The target is a galectin from Electrophorus electricus.

Target sequence: KCLFSLQNKSYTEPIPGGLKLGQALFFQGVVPSDCERFVIDLKTGTKDDGNIAFHFSACMSHVCCDTFRNRAWEKQYNTAWSPFAKGAAFDMFMVIKQEGYEVIVNGQMFCMFNHRMPLESWFVDQQLTLLSIKWTMLI

Starting antibody Fv, with heavy (HC) and light (LC) chains each numbered sequentially: VH: EVQLVQSGAEVKKPGSSVKVSCKASGYTFTDSVMHWVRQAPGQGLEWIGEIAVLFDEVKYNQKFKDRATLTVDKSTSTAYMELSSLRSEDTAVYYCARTFYYSGELAFDVWGQGTLVTVSS VL: DIQMTQSPSSVSASVGDRVTITCKASQSIDDYLAWYQQKPGKSPKLLIYKAGNLQSGVPSRFSDSGSGTDFTLTISSLQPEDFATYFCQQVFSLPFTFGGGTKVEIK

Predicted complex (target, then binder):
């Protein structure tokens, strides 16, 4: 279980020991008052091949989730509602389940993003080892 | 057939409250985000807020945050919008409209027939 | 709030005319734009969603173009049932906001 306090506008860092079935990432922070969108990417390593196992792109009106591999985005999984609001604090878990990533926001299950990269492919050389977070501000 | 059917027209005095209902049929109510929009006579459309039915959670246009209350009754598949401290400028047709929760299109694909609320002394 | 500026406010046209309506956002909304048709005394009807996607049952004479801040709704050959008021709506950022409307009238 890894805790992340989101105070910076963007950062990228390794996930110690990789991220495995049954583990969770915990995010705690405040959505900046001028934020239009924030992105959390879970990546399969430190290589710059651009592969993203779980792309979580949150706006205040909706959330888009996808996978980036083979130099392309796949099919978007979208919600028509967002649990996030400008200036509001939030708690969020991303739990690695057998079925996929279970996202829990403010204590309520929000969505499930099914694994597209099979979980088994992570245990050798393809573990989720990087977290990337980016806030996009109002221009 | 997907339908949103709203309660009838209301005439209210300034300072009072109104509660408009919107009954959904023909689809799974919890798969929707219900929106409320108003249109003053001869005017454009103004978004009041939304309620994510499954989560029973609301987001308001800040203009209405202190006066509007959006609720749902899942057992009757009915959404409600209550507006308090009514003023003459609140005279408008009030619409409910839905988005399908799993659609990234975010468009309001089904609208209620509208409810005229007239605020006059 | 994202302001949606719609023009013209009205247009007089004849059956068979090509009608173009523009909608400008005060900041980029990517392609998160919807177009609605509203006839007098009726609720709005969705025509186009997420810029470029025609709602089921809407005639192919309706189309749109644009992304970012500048969007256009086009009716390629106006029919008698198309005389109505048209609204754009951004669905990118809360609060959702609508254009002021364009009334398409018979000439």
């Amino acid at each position: 279980k890894c805790l992340f306090s989101l105070q910076n506008k963007s950062y990228t860092e390794p996930i110690p020991g990789g991220l495995k079935l049954g583990q969770a990432l915990f995010f705690q922070g405040v959505v900046p008052s001028d934020c239009e969108r924030f992105v959390i990417d879970l990546k399969t390593g430190t290589k710059d091949d651009g592969n993203i196992a779980f792309h979580f792109s949150a706006c205040m009106s909706h959330v888009c989730c996808d996978t980036f591999r083979n130099r392309a985005w796949e099919k978007q999984y979208n919600t028509a509602w967002s649990p996030f609001a400008k200036g509001a604090a939030f708690d969020m878990f991303m739990v690695i389940k057998q079925e996929g990533y279970e996202v829990i926001v403010n204590g309520q299950m929000f969505c499930m993003f099914n694994h597209r990269m099979p979980l088994e492919s992570w245990f050798v050389d393809q573990q989720l080892t990087l977290l990337s977070i980016k806030w996009t501000m109002l221009i | 057939e997907v339908q949103l059917v709203q309660s009838g027209a209301e005439v209210k005095k300034p300072g009072s409250s109104v509660k408009v209902s919107c009954k959904a049929s023909g689809y799974t109510f919890t798969d929707s985000v219900m929106h409320w929009v108003r249109q003053a006579p001869g005017q454009g459309l103004e978004w009041i807020g939304e309620i994510a039915v499954l989560f029973d959670e609301v987001k308001y246009n800040q203009k209405f945050k202190d006066r509007a209350t959006l609720t749902v009754d899942k057992s009757t598949s009915t959404a409600y919008m209550e507006l308090s401290s009514l003023r003459s400028e609140d005279t408008a047709v009030y619409y409910c409209a839905r988005t399908f929760y799993y659609s990234g299109e975010l468009a309001f694909d089904v609208w209620g027939q509208g409810t005229l609320v007239t605020v006059s002394s | 709030d994202i302001q949606m500026t719609q023009s013209p406010s009205s247009v007089s046209a004849s059956v068979g005319d090509r009608v173009t309506i523009t909608c400008k956002a005060s900041q980029s909304i990517d392609d998160y734009l919807a177009w609605y048709q509203q006839k007098p005394g009726k609720s709005p009807k969705l025509l186009i969603y997420k810029a470029g996607n025609l709602q089921s049952g809407v005639p192919s004479r309706f189309s749109d173009s644009g992304s970012g801040t500048d969007f256009t709704l086009t009716i390629s050959s106006l029919q008698p049932e198309d005389f109505a008021t048209y609204f754009c709506q951004q669905v990118f950022s809360l609060p959702f906001t609508f254009g002021g409307g364009t009334k398409v009238e018979i000439k």

All structures and binding outcomes here are computed predictions, not measurements.

## Variant 1

After HC T99Y, does the antibody bind the target more or less avidly?

Prediction: Far less avidly, it seems. HC Thr99 in CDR-H3 only grazes target Ala80, and with tyrosine there the antibody cannot be placed reliably. The ring probably needs more room than this position offers.

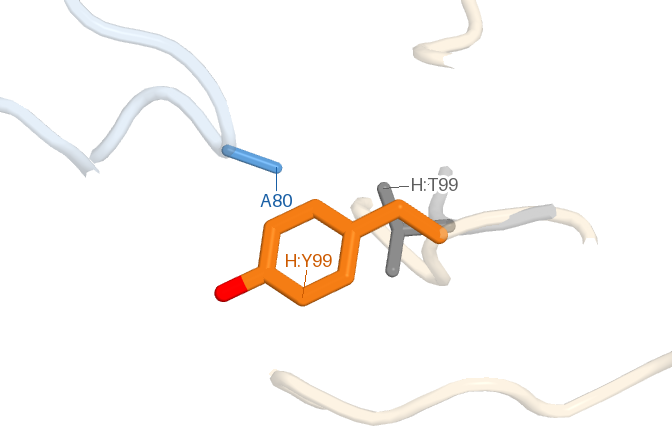
HC T99Y overlaid on the baseline pose near target Ala80, with the old side chain gray, the new one orange and the target blue. Throughout, dashed lines are the polar contacts of just the one model drawn; the text counts only contacts that most of the models share.

## Variant 2

Is the effect of HC L106Q on affinity positive, negative, or null?

Prediction: Strongly negative. HC Leu106 in CDR-H3 rests against target His62 and Ala80, whereas glutamine yields no dependable binding arrangement. A polar amide is likely a poor substitute for this nonpolar packing.

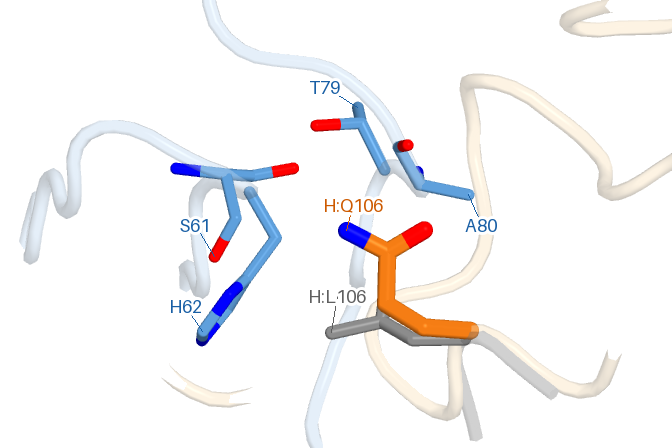
HC L106Q overlaid on the baseline pose, with target Ser61, His62, Thr79 and Ala80.

## Variant 3

Is HC K59W a gain, a loss, or neutral for binding?

Prediction: A large loss. HC Lys59 in CDR-H2 hydrogen-bonds to the target backbone at Met60, Ser82 and Phe84. The variant's placement is uncertain, plausibly because a rigid indole cannot reproduce the bonds of a flexible amine.

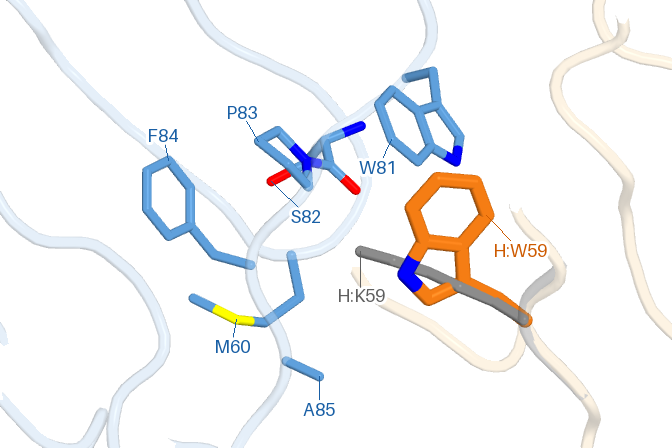
HC K59W overlaid on the baseline pose, with target Met60 and Trp81 through Ala85.

## Variant 4

Would you rate LC Y32F as positive, negative, or null for affinity?

Prediction: Null, most likely. LC Tyr32 in CDR-L1 lies against target His62 and hydrogen-bonds to it. Phenylalanine gives up that bond but touches both target His62 and Cys64, suggesting that the hydroxyl is dispensable. The baseline keeps tyrosine.

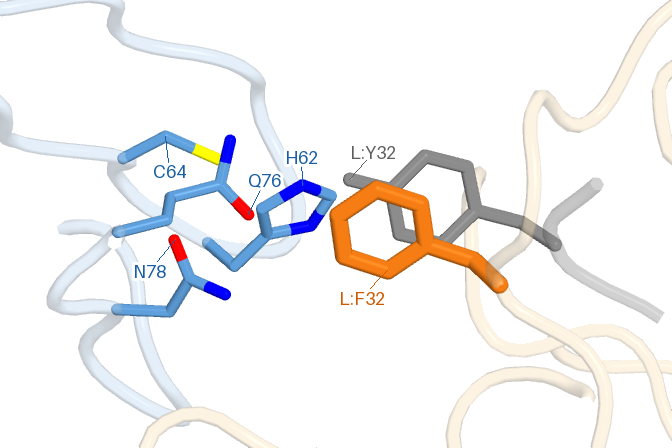
LC Y32F with target His62, Cys64, Gln76 and Asn78.

## Variant 5

Does LC Y32Q + LC F96S make the antibody bind more or less avidly?

Prediction: Much less avidly, it seems. The edits remove the rings that meet target His62 and Ser61, respectively, and no convincing complex emerges. Lost aromatic packing is a likely cause, though neither edit can be blamed alone.

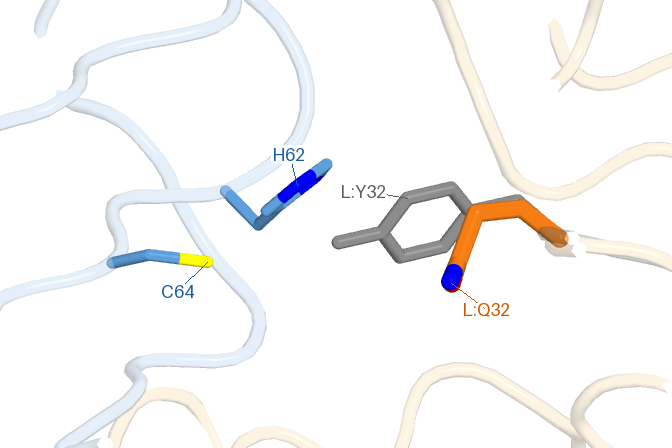
LC Y32Q overlaid on the baseline pose, with target His62 and Cys64.

## Variant 6

Is the effect of HC V33W + HC S103K on affinity positive, negative, or null?

Prediction: Strongly negative. HC Val33 in CDR-H1 sits against target Trp81, while HC Ser103 in CDR-H3 has no consistent partner. The variant cannot be positioned with confidence. Crowding by tryptophan, an unsuitable positive charge, or both could be responsible.

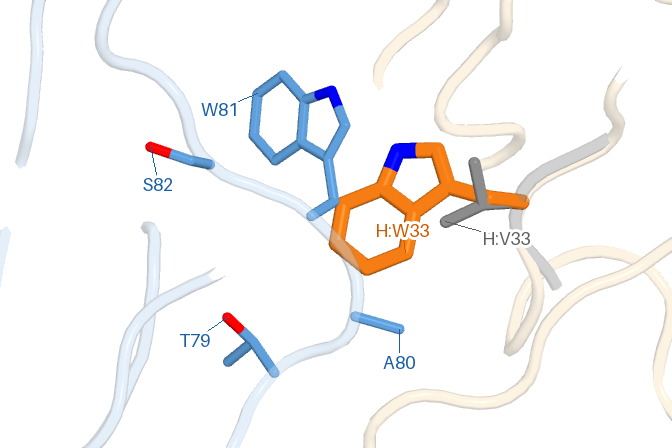
HC V33W overlaid on the baseline pose, with target Thr79 through Ser82.

## Variant 7

How would you label LC F92S for binding: gain, loss, or neutral?

Prediction: Neutral. LC Phe92 in CDR-L3 hydrogen-bonds to target Ser61 through its own backbone, and serine does the same, which may explain why the ring is expendable. The starting design remains the baseline.

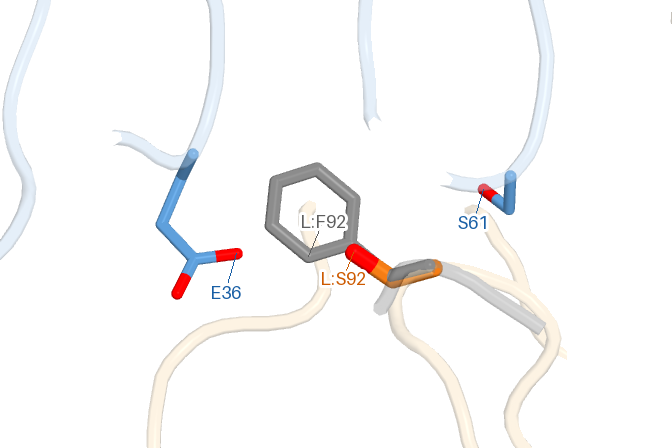
LC F92S with target Glu36 and Ser61.

## Variant 8

Does HC Y101L rate as positive, negative, or null for affinity?

Prediction: Strongly positive, most likely. HC Tyr101 in CDR-H3 contacts target Thr79 and Trp81 and hydrogen-bonds to the backbone of target Phe110. Leucine drops these contacts but preserves the backbone-to-backbone bond with target Ala80.

Neighboring HC Tyr102 now takes over the Thr79 packing and the Phe110 bond, so the smaller residue may let the loop settle more comfortably. This variant becomes the baseline.

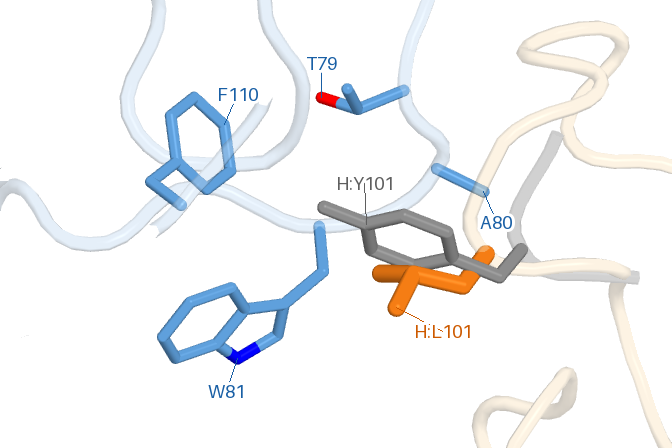
HC Y101L with target Thr79, Ala80, Trp81 and Phe110.

## Variant 9

After HC E57T + HC S103D, is binding more or less avid?

Prediction: More avid, it seems. In CDR-H2, HC Thr57 meets target Trp81, as glutamate does in the baseline. HC Ser103 only brushes target Asn78, but aspartate forms a salt bridge with target Lys75, leans on Tyr77 and pairs backbones with Asn78. Elsewhere, HC Val33 gains contact with target Ala80, and HC Glu50 and Lys59 with target Trp81, although Lys59 loses its bond to target Phe84.

The charge pairing is an appealing explanation, but neither edit is tested alone. Both enter the baseline.

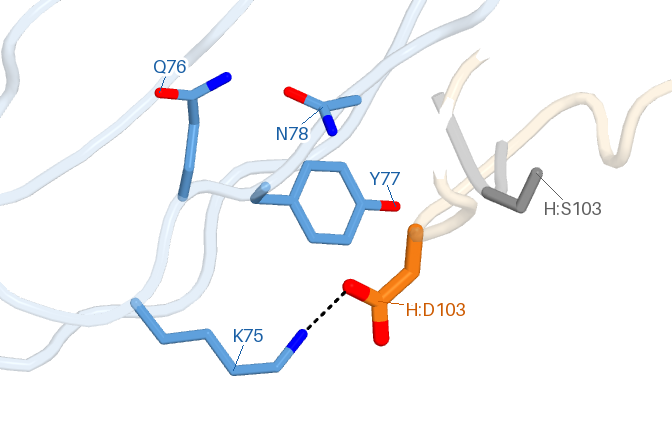
HC S103D with target Lys75, Gln76, Tyr77 and Asn78.

## Variant 10

Does LC F92K + LC S93Y have a positive, negative, or null effect on affinity?

Prediction: Negative. LC Lys92 keeps the backbone bond to target Ser61 but lacks the packing that phenylalanine now makes with target Glu36. LC Tyr93 meets that glutamate instead, more fully than serine does.

Hydrogen bonds return between HC Lys59 and target Phe84 and between LC Tyr32 and target His62, yet HC Gly104 and Leu106 both lose hold of target Asn78. Those losses may outweigh the gains, and neither edit is kept.

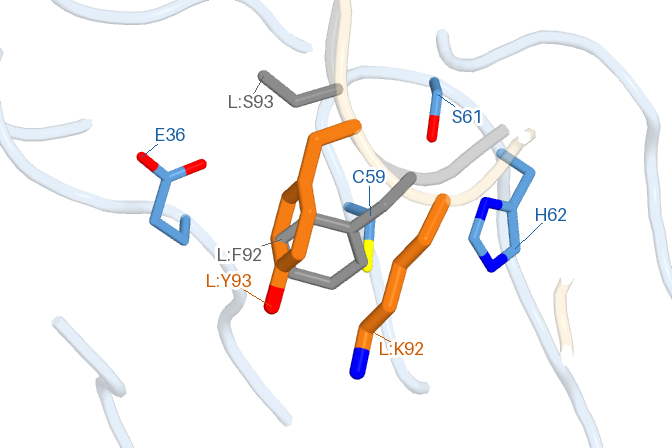
LC F92K + LC S93Y with target Glu36, Cys59, Ser61 and His62.

## Variant 11

For binding, is HC Y102R + LC L94D a gain, a loss, or neutral?

Prediction: A large loss. HC Tyr102 lies across target Tyr77, Thr79 and Cys111. Arginine shifts the packing to target Met109, Phe110 and Cys111, retains the Phe110 hydrogen bond and adds a backbone bond to Tyr77. In CDR-L3, LC Asp94 loses leucine's contact with target Ser61, and HC contacts around target Ala80 and Trp81 also rearrange.

Either new charge could be costly where an uncharged side chain supplies packing. The baseline stands.

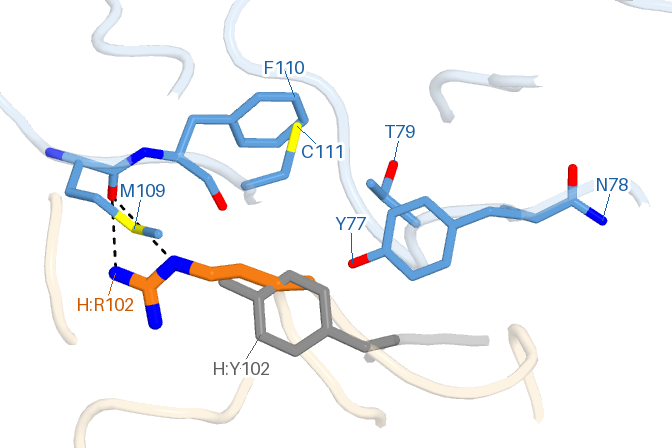
HC Y102R with target Tyr77 through Thr79 and Met109 through Cys111.

## Variant 12

Would you rate HC V33M as positive, negative, or null for affinity?

Prediction: Strongly negative, most likely. HC Val33 touches target Ala80 in this baseline, while methionine reaches target Trp81. HC Glu50 and Thr57 lose contact with that tryptophan, and HC Phe55 with target Phe110, despite new contacts from HC Lys59, Leu101 and Tyr102. The longer side chain seems to disturb CDR-H2, consistent with possible crowding by HC V33W. Valine stays.

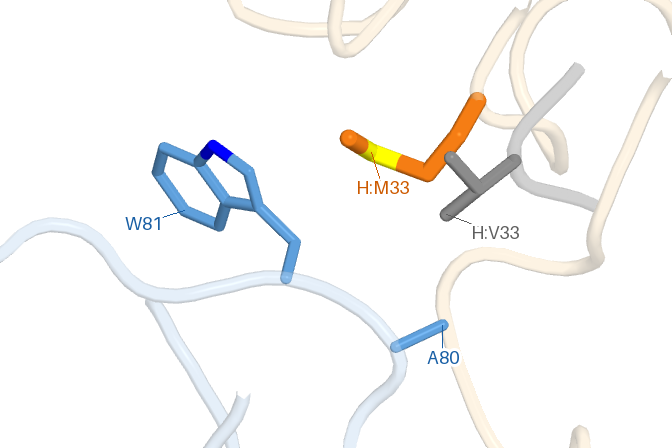
HC V33M with target Ala80 and Trp81.

## Variant 13

With HC F100L, does the antibody bind more or less avidly?

Prediction: More avidly, it seems. Phenylalanine and leucine both only skim target Ala80, so direct contacts do not explain the result. Adjacent HC Thr99 now packs against that alanine, perhaps reflecting a small adjustment of CDR-H3. The edit joins the baseline.

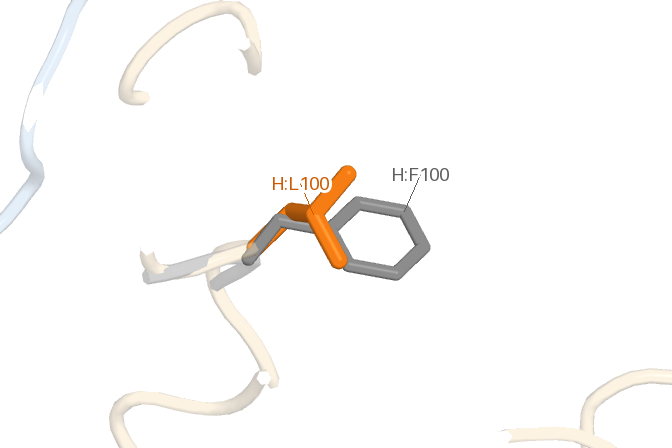
HC F100L, with no target residue near enough to be drawn.

## Variant 14

Is the effect of HC G104A on affinity positive, negative, or null?

Prediction: Null. HC Gly104 in CDR-H3 hydrogen-bonds through its backbone to target Asn78. Alanine also bonds there and adds packing with target Asn78 and Ala80. The methyl group apparently fits without a net benefit, and the baseline keeps glycine.

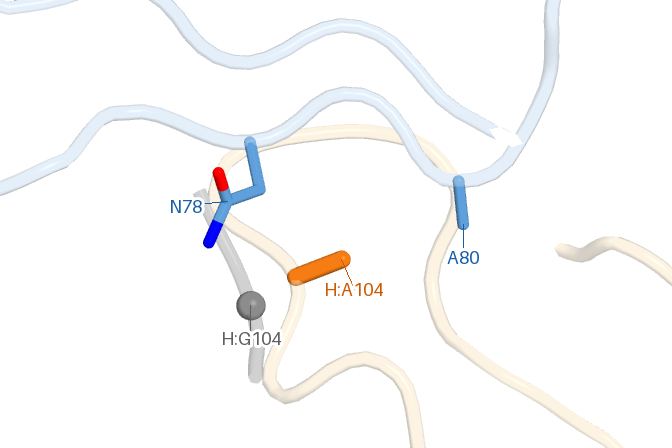
HC G104A with target Asn78 and Ala80.

## What the predictions favor

The best design carries HC E57T + HC F100L + HC Y101L + HC S103D and is predicted to bind far better than the start.

Its sequence: VH: EVQLVQSGAEVKKPGSSVKVSCKASGYTFTDSVMHWVRQAPGQGLEWIGEIAVLFDTVKYNQKFKDRATLTVDKSTSTAYMELSSLRSEDTAVYYCARTLLYDGELAFDVWGQGTLVTVSS VL: DIQMTQSPSSVSASVGDRVTITCKASQSIDDYLAWYQQKPGKSPKLLIYKAGNLQSGVPSRFSDSGSGTDFTLTISSLQPEDFATYFCQQVFSLPFTFGGGTKVEIK

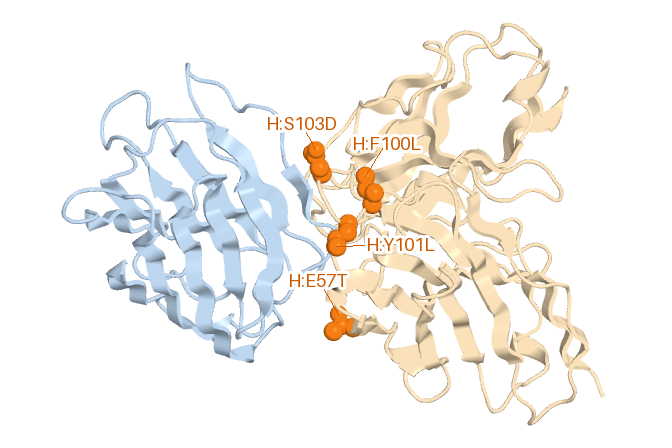
The whole final complex, with the target pale blue, the antibody pale orange and side chains that differ from the start as orange spheres.

The predictions favor a close fit around target Ala80 and Trp81: compact side chains at HC Val33, Ala52 and Thr99, further packing from HC Glu50, Phe55 and Thr57, and the amine of HC Lys59 reaching the target backbone.

In CDR-H3, they favor leucine over the original aromatics at HC positions 100 and 101, the ring of HC Tyr102 on target Tyr77 and Thr79, and nonpolar HC Leu106 beside target His62. Backbone bonds to target Asn78 and Ala80 hold this loop, while acidic HC Asp103, favored together with Thr57, faces target Lys75.

On the light chain, the favored interface has an aromatic ring at LC position 32 against target His62, hydrophobic LC Leu94 and Phe96 against target Ser61, and LC Asp30 paired with target Arg37. LC Y32F, LC F92S and HC G104A appear tolerated.

The predictions argue against extra bulk at HC positions 33 and 99, tryptophan at HC 59 and glutamine at HC 106. They also disfavor polar or charged replacements at LC 32, 94 and 96 and HC 102, as well as LC F92K + LC S93Y, although that evidence comes only from paired edits.